# Antibody replacements against a Mesorhizobium KaiB domain protein

The target, a KaiB domain protein from Mesorhizobium: MSVSDRSDPGANGLLRLYVAGDAPGARRALENRLRIMEELAGGIEIQIVDVLAHPEEAERAGILATPTLSDESTTPPRRLIGDISNIAQVLDYFGYRKKDSGYDHS

The starting antibody Fv: VH: QVQLQQSGPRLVRPSQTLSLTCAISGDSISNIDVFWSWIRQSPSRGLEWLGRTTAISPPINDYAVSVKSRITVNPDTSRNQFTLQLNSVTPEDTALYYCARALIVRGISAFDYWGQGTLVTVSS VL: QSALTQPASVSGSPGQSITISCTGTSSDGEYHGYFSWYQQHPDKAPKVLLYDASKRPSGVSSRFSGSKSGNTASLTISGLQAEDQADYHCSSKNSDKQYVFGGGTKLTVL

A model of the two together, with the target as the first chain:
């Protein structure tokens, strides 16, 4: 398992996925992260934050449950708690629109 | 250093199930940045992607439209391997079968490691 | 029937450069523009040469380069060598999450 680089949290076109180690749903969330990234085809990165390894980051972000997918580039942040398996609904929630060569974030 | 080692029978009778196994060394089937895939090659169709799986439970799979009614790809985390089952085979399923790792780099995929290939003949 | 069209064969002499094209005839294949290229010697598994149209994995010679314009990807092999004689396959992924390969191009080094 690779740990994402946390030195660039919340960059434009960057989401964060908060998970807790092997907690229920963490592995499903991690696979769906890959599917979301494939759908955006290089248009966005989703960093993984393991809240067991980095509780300070989760506390600072106000994360109360896992899994949580968060867009921290907005004020207030946009967050989706729980199941992210419906990729189209997830992208719509975060404001991504389909373009000719990928998605555009509005 | 990543190696994919295939095994399975090379002759299968029509209407039976083709079963192949791909053993992984130098990587974990639970690698969160990859999908584990099957691809076949024949003179008439060239390279043809068949499907992929991940090592989550239950696994999430995607299959090629041409075979989706007959194919199952399953991870086996305890053995660090994954399998292909293709039901109800016909001579048109005769091909050189490969397993491959699809590495996902920023949402873009490439098949960066391939097994040695298994020529499967479907014949009476 | 592949949605990615490649020439059936190309040839060149040692030291020359050659270019192999791969053209999507379906908008699904071109939407992402993320072509990969694979080299396959006789009786061997394919080996990735390029991904994302032009990026080389570690260990792939800089003689292999790639580009994309519109719905066409190009693989260029500079300084042709005898060991470059092989089949070359392009691939892409369409909007239905299907990986698609071109029909392949046989390169002969004369």
């Amino acid at each position: 398992m690779s740990v994402s680089d946390r030195s660039d949290p919340g960059a434009n076109g960057l989401l964060r996925l908060y998970v807790a180690g092997d907690a229920p749903g963490a592995r499903r969330a991690l696979e769906n992260r890959l599917r979301i990234m494939e759908e955006l085809a290089g248009g966005i990165e989703i960093q993984i934050v393991d809240v067991l390894a980095h509780p300070e980051e989760a506390e600072r972000a106000g994360i109360l449950a896992t899994p949580t997918l968060s867009d921290e580039s907005t004020t207030p942040p946009r967050r989706l708690i729980g199941d992210i398996s419906n990729i189209a609904q997830v992208l719509d929630y975060f404001g991504y629109r389909k373009k000719d060569s990928g998605y555009d974030h509005s | 250093q990543v190696q994919l080692q295939q095994s399975g029978p090379r002759l299968v009778r029509p209407s039976q199930t083709l079963s192949l196994t791909c053993a992984i060394s130098g990587d974990s089937i639970s690698n969160i940045d990859v999908f584990w895939s099957w691809i076949r090659q024949s003179p008439s169709r060239g390279l043809e992607w068949l499907g992929r799986t991940t090592a989550i439970s239950p696994p999430i799979n995607d299959y090629a439209v041409s075979v989706k009614s007959r194919i199952t790809v399953n991870p086996d985390t305890s053995r660090n391997q994954f399998t292909l089952q293709l039901n109800s085979v016909t001579p048109e399923d005769t091909a050189l079968y490969y397993c491959a790792r699809a590495l996902i780099v920023r949402g873009i995929s490439a098949f960066d490691y391939w097994g040695q290939g298994t020529l499967v003949t479907v014949s009476s | 029937q592949s949605a990615l069209t490649q020439p059936a064969s190309v040839s060149g002499s040692p030291g020359q450069s050659i270019t192999i094209s791969c053209t999507g005839t379906s908008s699904d294949g071109e939407y992402h523009g993320y072509f990969s290229w694979y080299q396959q010697h006789p009786d061997k598994a394919p080996k990735v040469l390029l991904y994302d149209a032009s990026k080389r994995p570690s260990g792939v010679s800089s003689r292999f380069s790639g580009s994309k314009s519109g719905n066409t990807a190009s693989l260029t092999i500079s300084g042709l060598q005898a060991e470059d004689q092989a089949d070359y396959h392009c691939s892409s992924k369409n909007s239905d999450k299907q990986y698609v390969f071109g029909g392949g191009t046989k390169l002969t080094v004369l």

The site centers on a helical stretch of the target from Arg27 to Glu39, plus the loop that follows. Heavy-chain Phe35 and Ile104 rest on target Leu34. Around them, heavy-chain Asp33 and Asp62 form salt bridges with target Arg33 and Arg35, while heavy-chain Arg52 and light-chain Lys93 and Lys97 meet the target's acidic pair, Glu38 and Glu39. Numbering is sequential along each chain.

Each effect reported here comes from a computed assessment of a predicted structure, with nothing measured. Every candidate is compared with the baseline, the best design so far.

## The heavy-chain CDR3 loop

What does heavy-chain Gly107→Arg do, given that the glycine only grazes target Met37, Glu38, Ala41 and Gly42? Predicted binding is essentially unchanged, and the baseline stays. In a shifted pose, the arginine lies against target Gly43 and makes a hydrogen bond with Gly42, backbone to backbone. Added contacts need not bring a net benefit.

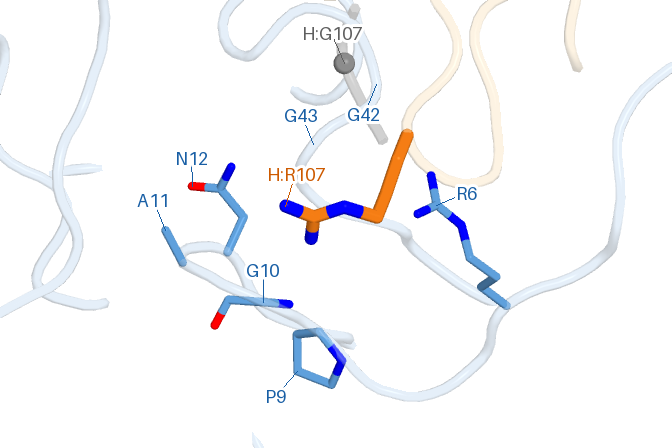
Heavy-chain Gly107→Arg near target Gly42 and Gly43, with the old residue overlaid in gray, the new one in orange and the target in blue. These views use one predicted model apiece and draw its polar contacts as dashes; the description keeps to bonds found in a majority of the models.

Heavy-chain Ile104 sits against target Leu34 and Glu38. How does Ile104→Arg fare? Computed binding goes down sharply, and the antibody cannot be placed reliably. Although arginine could in principle pair with the glutamate, this spot probably needs a compact hydrophobic side chain to cover the leucine.

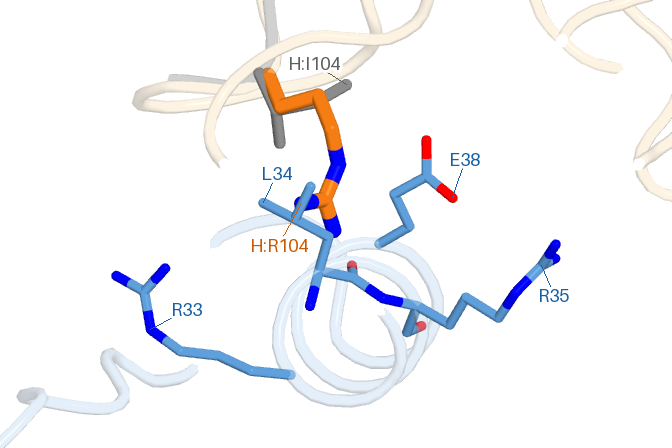
Heavy-chain Ile104→Arg, laid onto the baseline pose beside target Leu34 and Glu38.

What about heavy-chain Gly107→Phe, at the glycine that skims the end of the target helix? Predicted binding is weaker, with no dependable pose. Since arginine is tolerated here, size alone is an unlikely cause; a rigid ring may be harder to accommodate than a flexible chain.

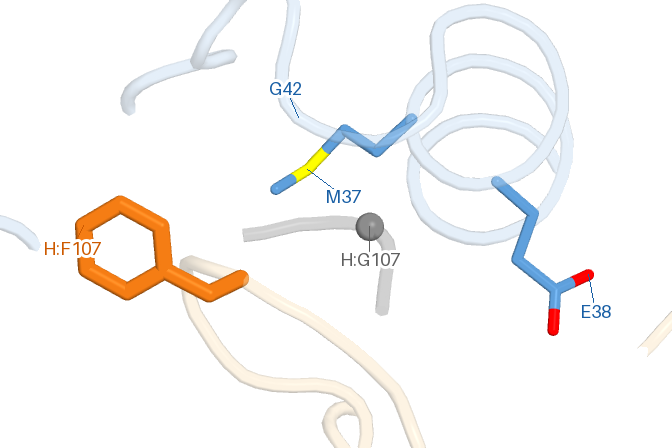
Heavy-chain Gly107→Phe, laid onto the baseline pose near target Met37, Glu38 and Gly42.

## Around target Glu31 and Arg33

Heavy-chain Ile60 leans on target Glu31 and Arg35, while heavy-chain Val105 has no lasting contact. What follows from Ile60→Thr + Val105→Gly? Predicted binding is greatly improved, and this candidate becomes the baseline. The pose shifts, and Thr60 hydrogen-bonds to target Glu31, with backbone hydrogen bonds to both Glu31 and Arg35. The Gly105 backbone bonds to target Arg33. A small polar side chain plausibly suits these charged neighbors, and glycine may let the loop approach, but the two contributions cannot be separated.

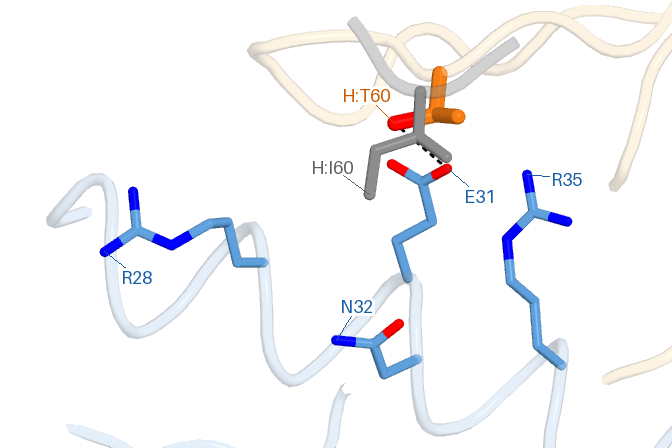
Heavy-chain Ile60→Thr beside target Glu31 and Arg35.

Heavy-chain Ile32 now touches target Ile48. How does heavy-chain Ile32→Gln + Thr60→Tyr, which also exchanges the hydrogen-bonding threonine, compare? The calculation disfavors it. Gln32 keeps the Ile48 contact and adds a backbone hydrogen bond to target Arg33. Tyr60 lies against target Glu31 and Arg35 without the threonine's hydrogen bonds, and the altered pose loses the salt bridge from heavy-chain Asp62 to target Arg35. These polar losses may account for the decline.

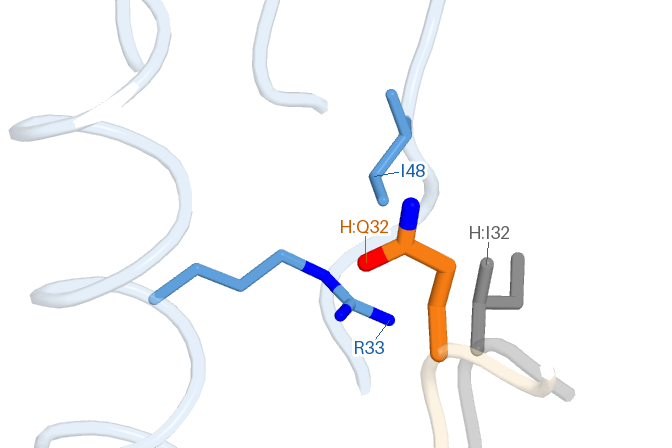
Heavy-chain Ile32→Gln, overlaid in the new pose near target Arg33 and Ile48.

## The light chain and the loop after the helix

Heavy-chain Ser109 brushes target Glu38 and Ala41, and light-chain Tyr34 contacts target Glu39, Leu40, Ala41 and Gly102. What happens with heavy-chain Ser109→Asp + light-chain Tyr34→Phe? Predicted binding is much weaker, and the pose is uncertain. Aspartate may be repelled by target Glu38, and the missing tyrosine hydroxyl may also matter.

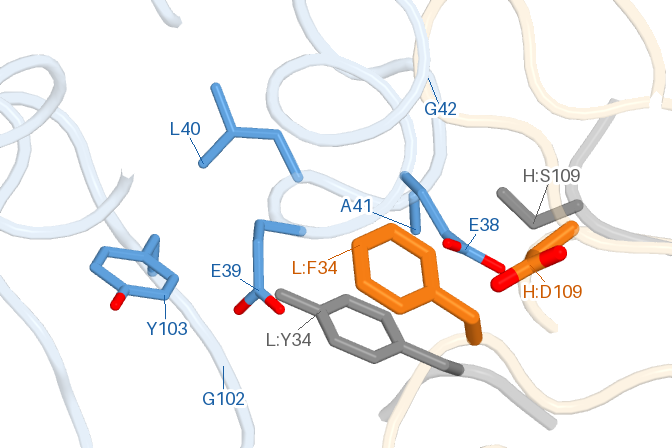
Heavy-chain Ser109→Asp + light-chain Tyr34→Phe, laid onto the baseline pose along target Glu38 to Gly42.

Heavy-chain Gly105 bonds through its backbone to target Arg33, whereas light-chain Gly29 has no regular partner. What is the effect of heavy-chain Gly105→Leu + light-chain Gly29→Met? Computed binding goes down. The antibody moves, and Leu105 meets target Glu45 but lacks the bond to Arg33, while Met29 remains unengaged. This suggests that glycine's backbone freedom is useful at 105, though neither replacement is tested alone.

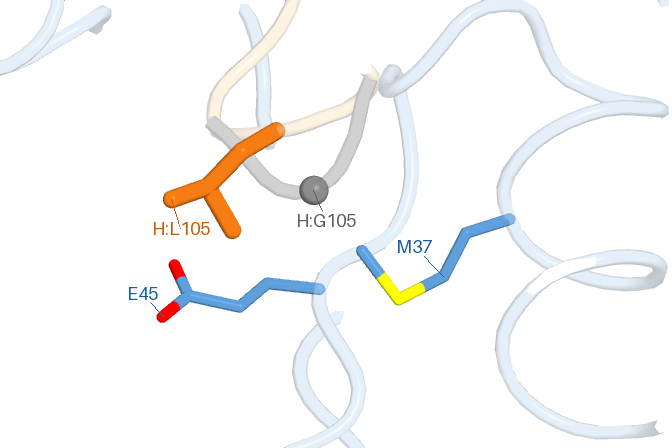
Heavy-chain Gly105→Leu, overlaid in the new pose near target Met37 and Glu45.

Light-chain Lys93 lies against target Glu38 and forms a salt bridge with it, while light-chain Tyr34 covers the adjoining target loop. How does Tyr34→Phe + Lys93→Asn turn out? Predicted binding is greatly reduced, and no trustworthy pose emerges. Losing a positive charge beside the acidic pair is a plausible cause. However, both candidates containing Phe34 fare badly, so the lost hydroxyl remains a suspect.

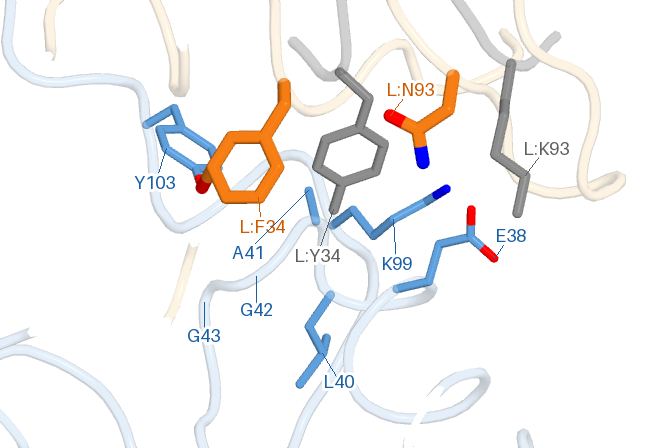
Light-chain Tyr34→Phe + Lys93→Asn near target Glu38, Leu40 and Ala41.

Light-chain Lys55 makes only glancing contact with target Gly42. What does Lys55→Val do? Computed binding goes down steeply. The valine has no consistent target contact, and so small a change in contacts does not explain so large an effect.

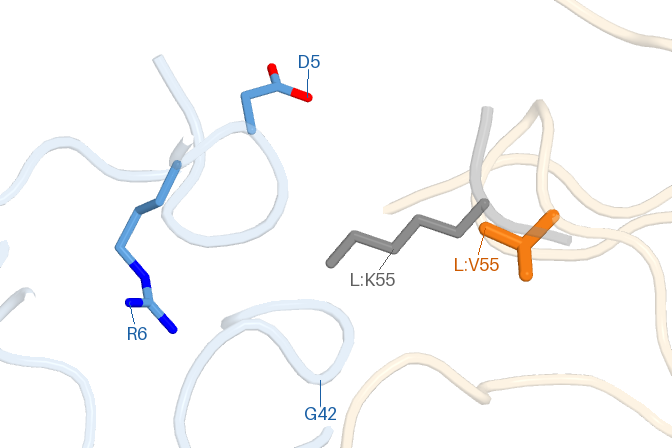
Light-chain Lys55→Val with target Asp5, Arg6 and Gly42.

## The helix face from Arg27 to Arg35

Heavy-chain Ile56 rests on target Arg27, Leu30 and Glu31, and light-chain Lys55 still just reaches target Gly42. What comes of heavy-chain Ile56→Glu + light-chain Lys55→Gln? The pair is strongly disfavored by the calculation, which yields no reliable placement. Glutamate beside target Glu31 could be repelled, but the previous candidate suggests that losing Lys55 might be enough.

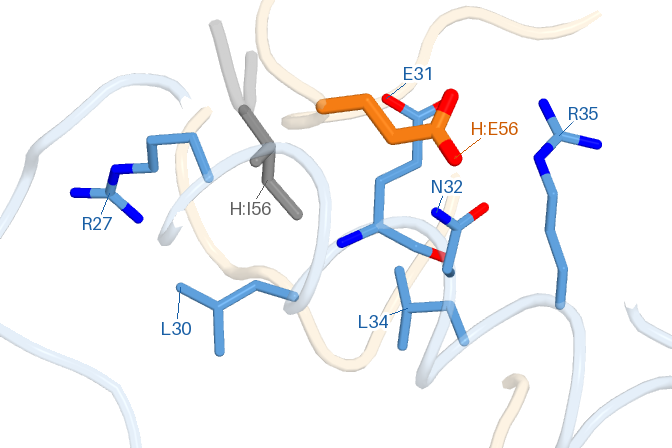
Heavy-chain Ile56→Glu, laid onto the baseline pose near target Arg27, Leu30 and Glu31.

Next to that same isoleucine, heavy-chain Ser57 lightly touches target Arg27. How does heavy-chain Ile56→Asn + Ser57→Ile compare? Predicted binding is reduced. Asn56 hydrogen-bonds to target Glu31 but gives up the isoleucine's packing, and Ile57 only grazes target Arg27. The hydrogen bond probably does not repay the lost nonpolar contact, although Ile57 may share the responsibility.

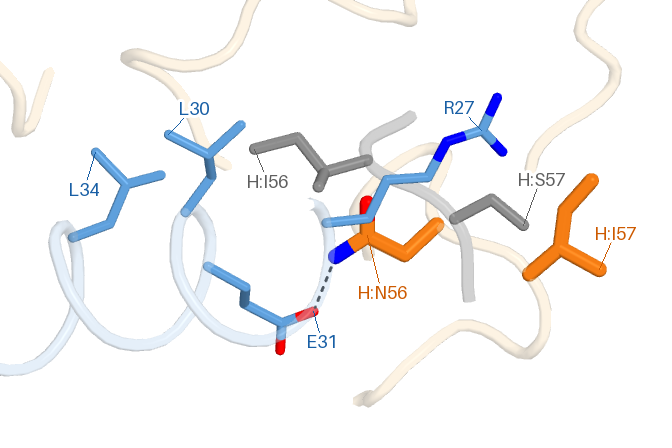
Heavy-chain Ile56→Asn + Ser57→Ile beside target Arg27, Leu30 and Glu31.

Heavy-chain Phe35 presses against target Leu34 and Arg35. What is the result of Phe35→Val? Predicted binding is far weaker. The valine holds no steady contact, and the pose changes. Being hydrophobic is apparently insufficient here, since the side chain also has to reach the helix.

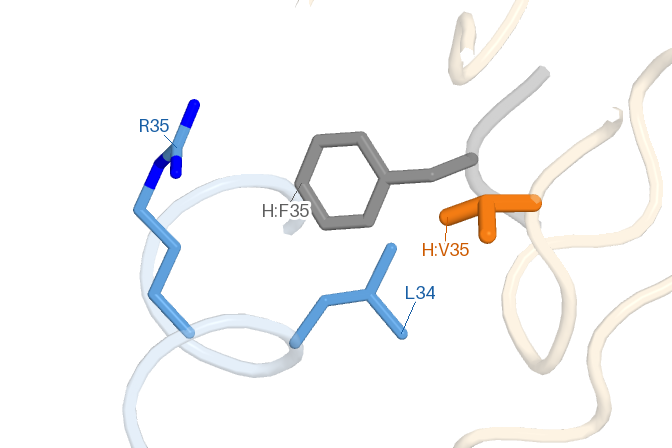
Heavy-chain Phe35→Val with target Leu34 and Arg35.

## The flanks of heavy-chain CDR3

Heavy-chain Ala102 has no persistent target contact. What does Ala102→Leu change? Computed binding stays about level, so the baseline keeps alanine. Leucine makes no steady contact either. The pose adjusts and gains contacts elsewhere, including a salt bridge from heavy-chain Arg106 to target Glu45, without a net advantage.

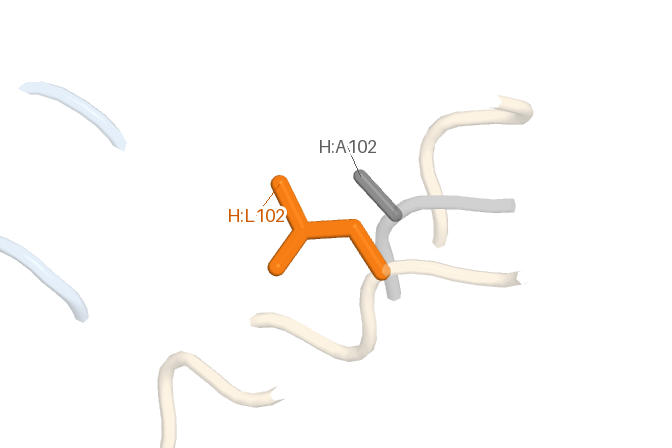
Heavy-chain Ala102→Leu, with no target residue close enough to draw.

How does heavy-chain Ser109→Lys fare, where the serine only brushes target Glu38 and Ala41? Computed binding goes up, and this candidate becomes the baseline. In a shifted pose, the lysine lies along target Glu38 and hydrogen-bonds to the backbone of target Leu40. Its length and positive charge probably suit the acidic end of the helix, where backbone carbonyls tend to be exposed. That reading also fits the earlier decline with the pair containing Asp109.

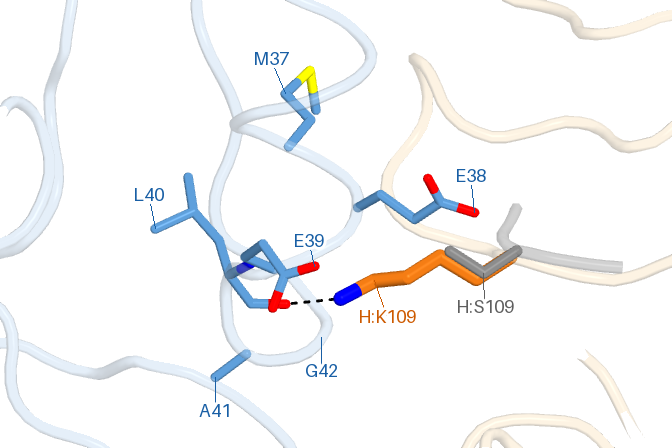
Heavy-chain Ser109→Lys beside target Glu38, Glu39 and Leu40.

## Around target Leu30

Heavy-chain Ile56 still covers target Arg27, Leu30 and Glu31. What happens with Ile56→Val? Predicted binding is about the same, and isoleucine stays. Valine keeps the contacts with target Arg27 and Glu31 but loses Leu30, while the backbone of heavy-chain Pro58 gains a hydrogen bond to target Arg28. A smaller branched, nonpolar side chain seems to preserve enough packing.

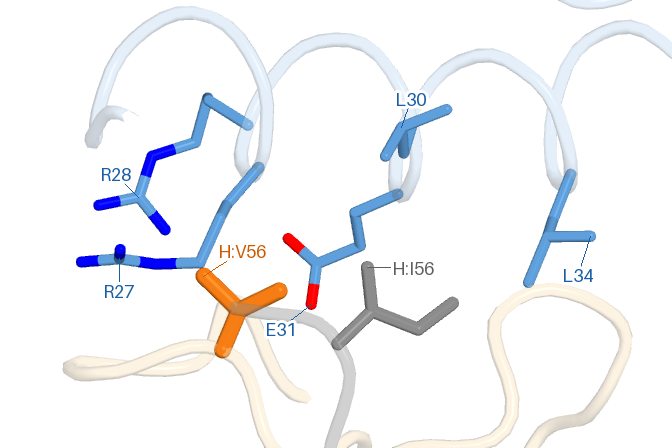
Heavy-chain Ile56→Val near target Arg27, Leu30 and Glu31.

In this baseline, heavy-chain Ile32 touches target Ile48 and makes a backbone hydrogen bond to target Arg33, while heavy-chain Ala102 remains unengaged. What does Ile32→Trp + Ala102→Leu do? Predicted binding is stronger, and both replacements enter the baseline. Trp32 keeps the backbone bond and trades Ile48 for target Arg27, Leu30 and Glu31, whereas Leu102 only skims target Glu38. The broad ring probably supplies the gain, since Ala102→Leu alone makes no difference, although that comparison uses an earlier baseline.

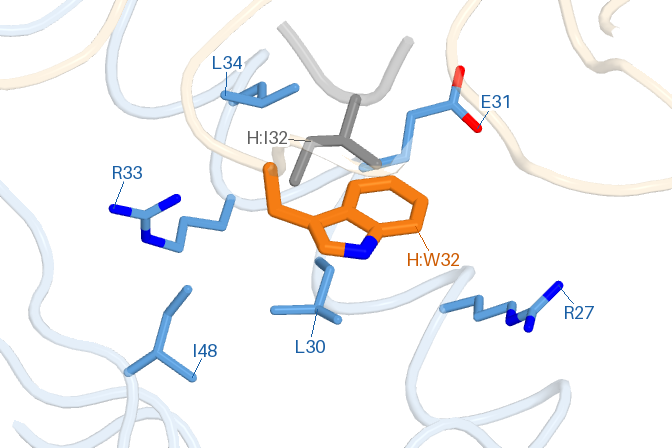
Heavy-chain Ile32→Trp with target Arg27, Leu30, Glu31, Arg33 and Ile48.

## Near the target's amino terminus

Light-chain Tyr51, a framework residue, has no stable target contact. How does Tyr51→Phe compare? Predicted binding is effectively unchanged, and the baseline stands. Phenylalanine is equally unengaged, so this hydroxyl appears to contribute little.

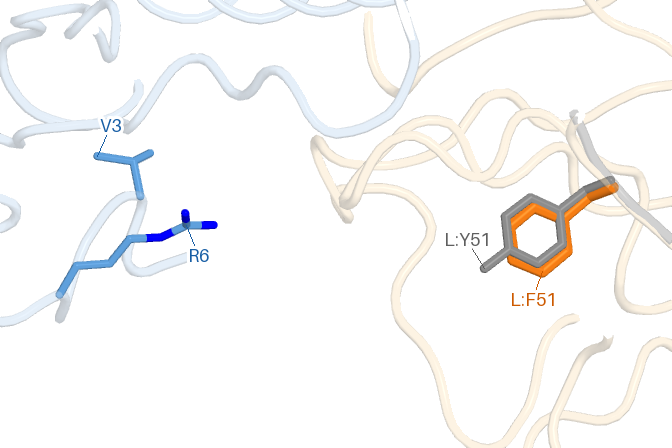
Light-chain Tyr51→Phe with target Val3 and Arg6.

Heavy-chain Ile108 just reaches target Val3. What follows from Ile108→Val? The calculation neither favors nor disfavors it, and isoleucine is retained. The shorter side chain loses that marginal contact, which presumably carries little weight.

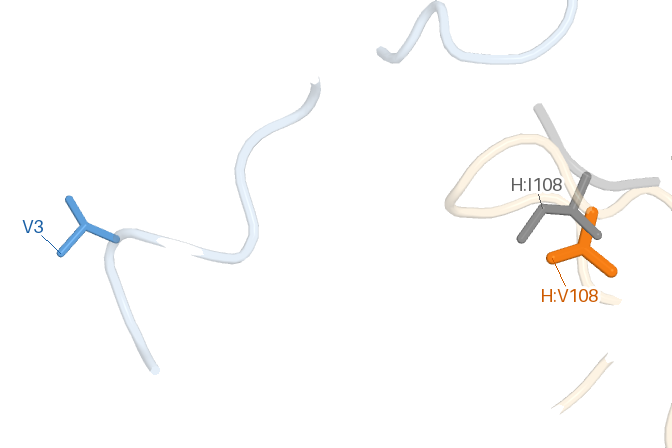
Heavy-chain Ile108→Val with target Val3.

## The whole interface

The best design overall: VH: QVQLQQSGPRLVRPSQTLSLTCAISGDSISNWDVFWSWIRQSPSRGLEWLGRTTAISPPTNDYAVSVKSRITVNPDTSRNQFTLQLNSVTPEDTALYYCARLLIGRGIKAFDYWGQGTLVTVSS VL: QSALTQPASVSGSPGQSITISCTGTSSDGEYHGYFSWYQQHPDKAPKVLLYDASKRPSGVSSRFSGSKSGNTASLTISGLQAEDQADYHCSSKNSDKQYVFGGGTKLTVL

It carries heavy-chain Ile32→Trp + Ile60→Thr + Ala102→Leu + Val105→Gly + Ser109→Lys. Its predicted binding is much stronger than that of the starting antibody, and its interface is modelled with confidence.

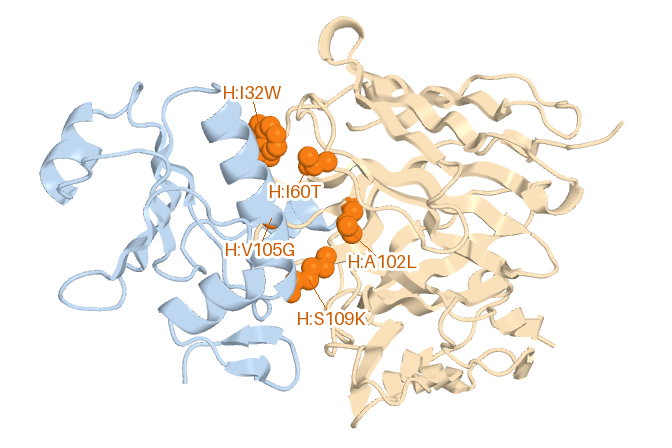
The whole final complex, with the target in pale blue, the antibody in pale orange and side chains that differ from the start as orange spheres.

The predictions favor nonpolar coverage of the target helix from Arg27 to Glu38. On the heavy chain, that means large aromatic rings at 32 and 35, isoleucine or valine at 56, and isoleucine at 104. They also favor heavy-chain Thr60 and Gly105 together, small residues that hydrogen-bond to the helix's charged residues.

Around this core, the favored design largely complements the target's charges. Heavy-chain Asp33 and Asp62 pair with target Arg33 and Arg35, while heavy-chain Arg52 and Lys109 and light-chain Lys93 face target Glu38 and Glu39. Of these, only Lys109 is supported by a single replacement. The predictions also favor keeping light-chain Lys55, despite its sparse contacts.

They argue against shortening heavy-chain Phe35, placing arginine at heavy-chain 104 or placing phenylalanine at heavy-chain 107. Less certainly, because the evidence comes from paired replacements, they disfavor a polar residue at heavy-chain 56, bulk at 60 or 105, an acid at 109, and the loss of light-chain Tyr34 or Lys93.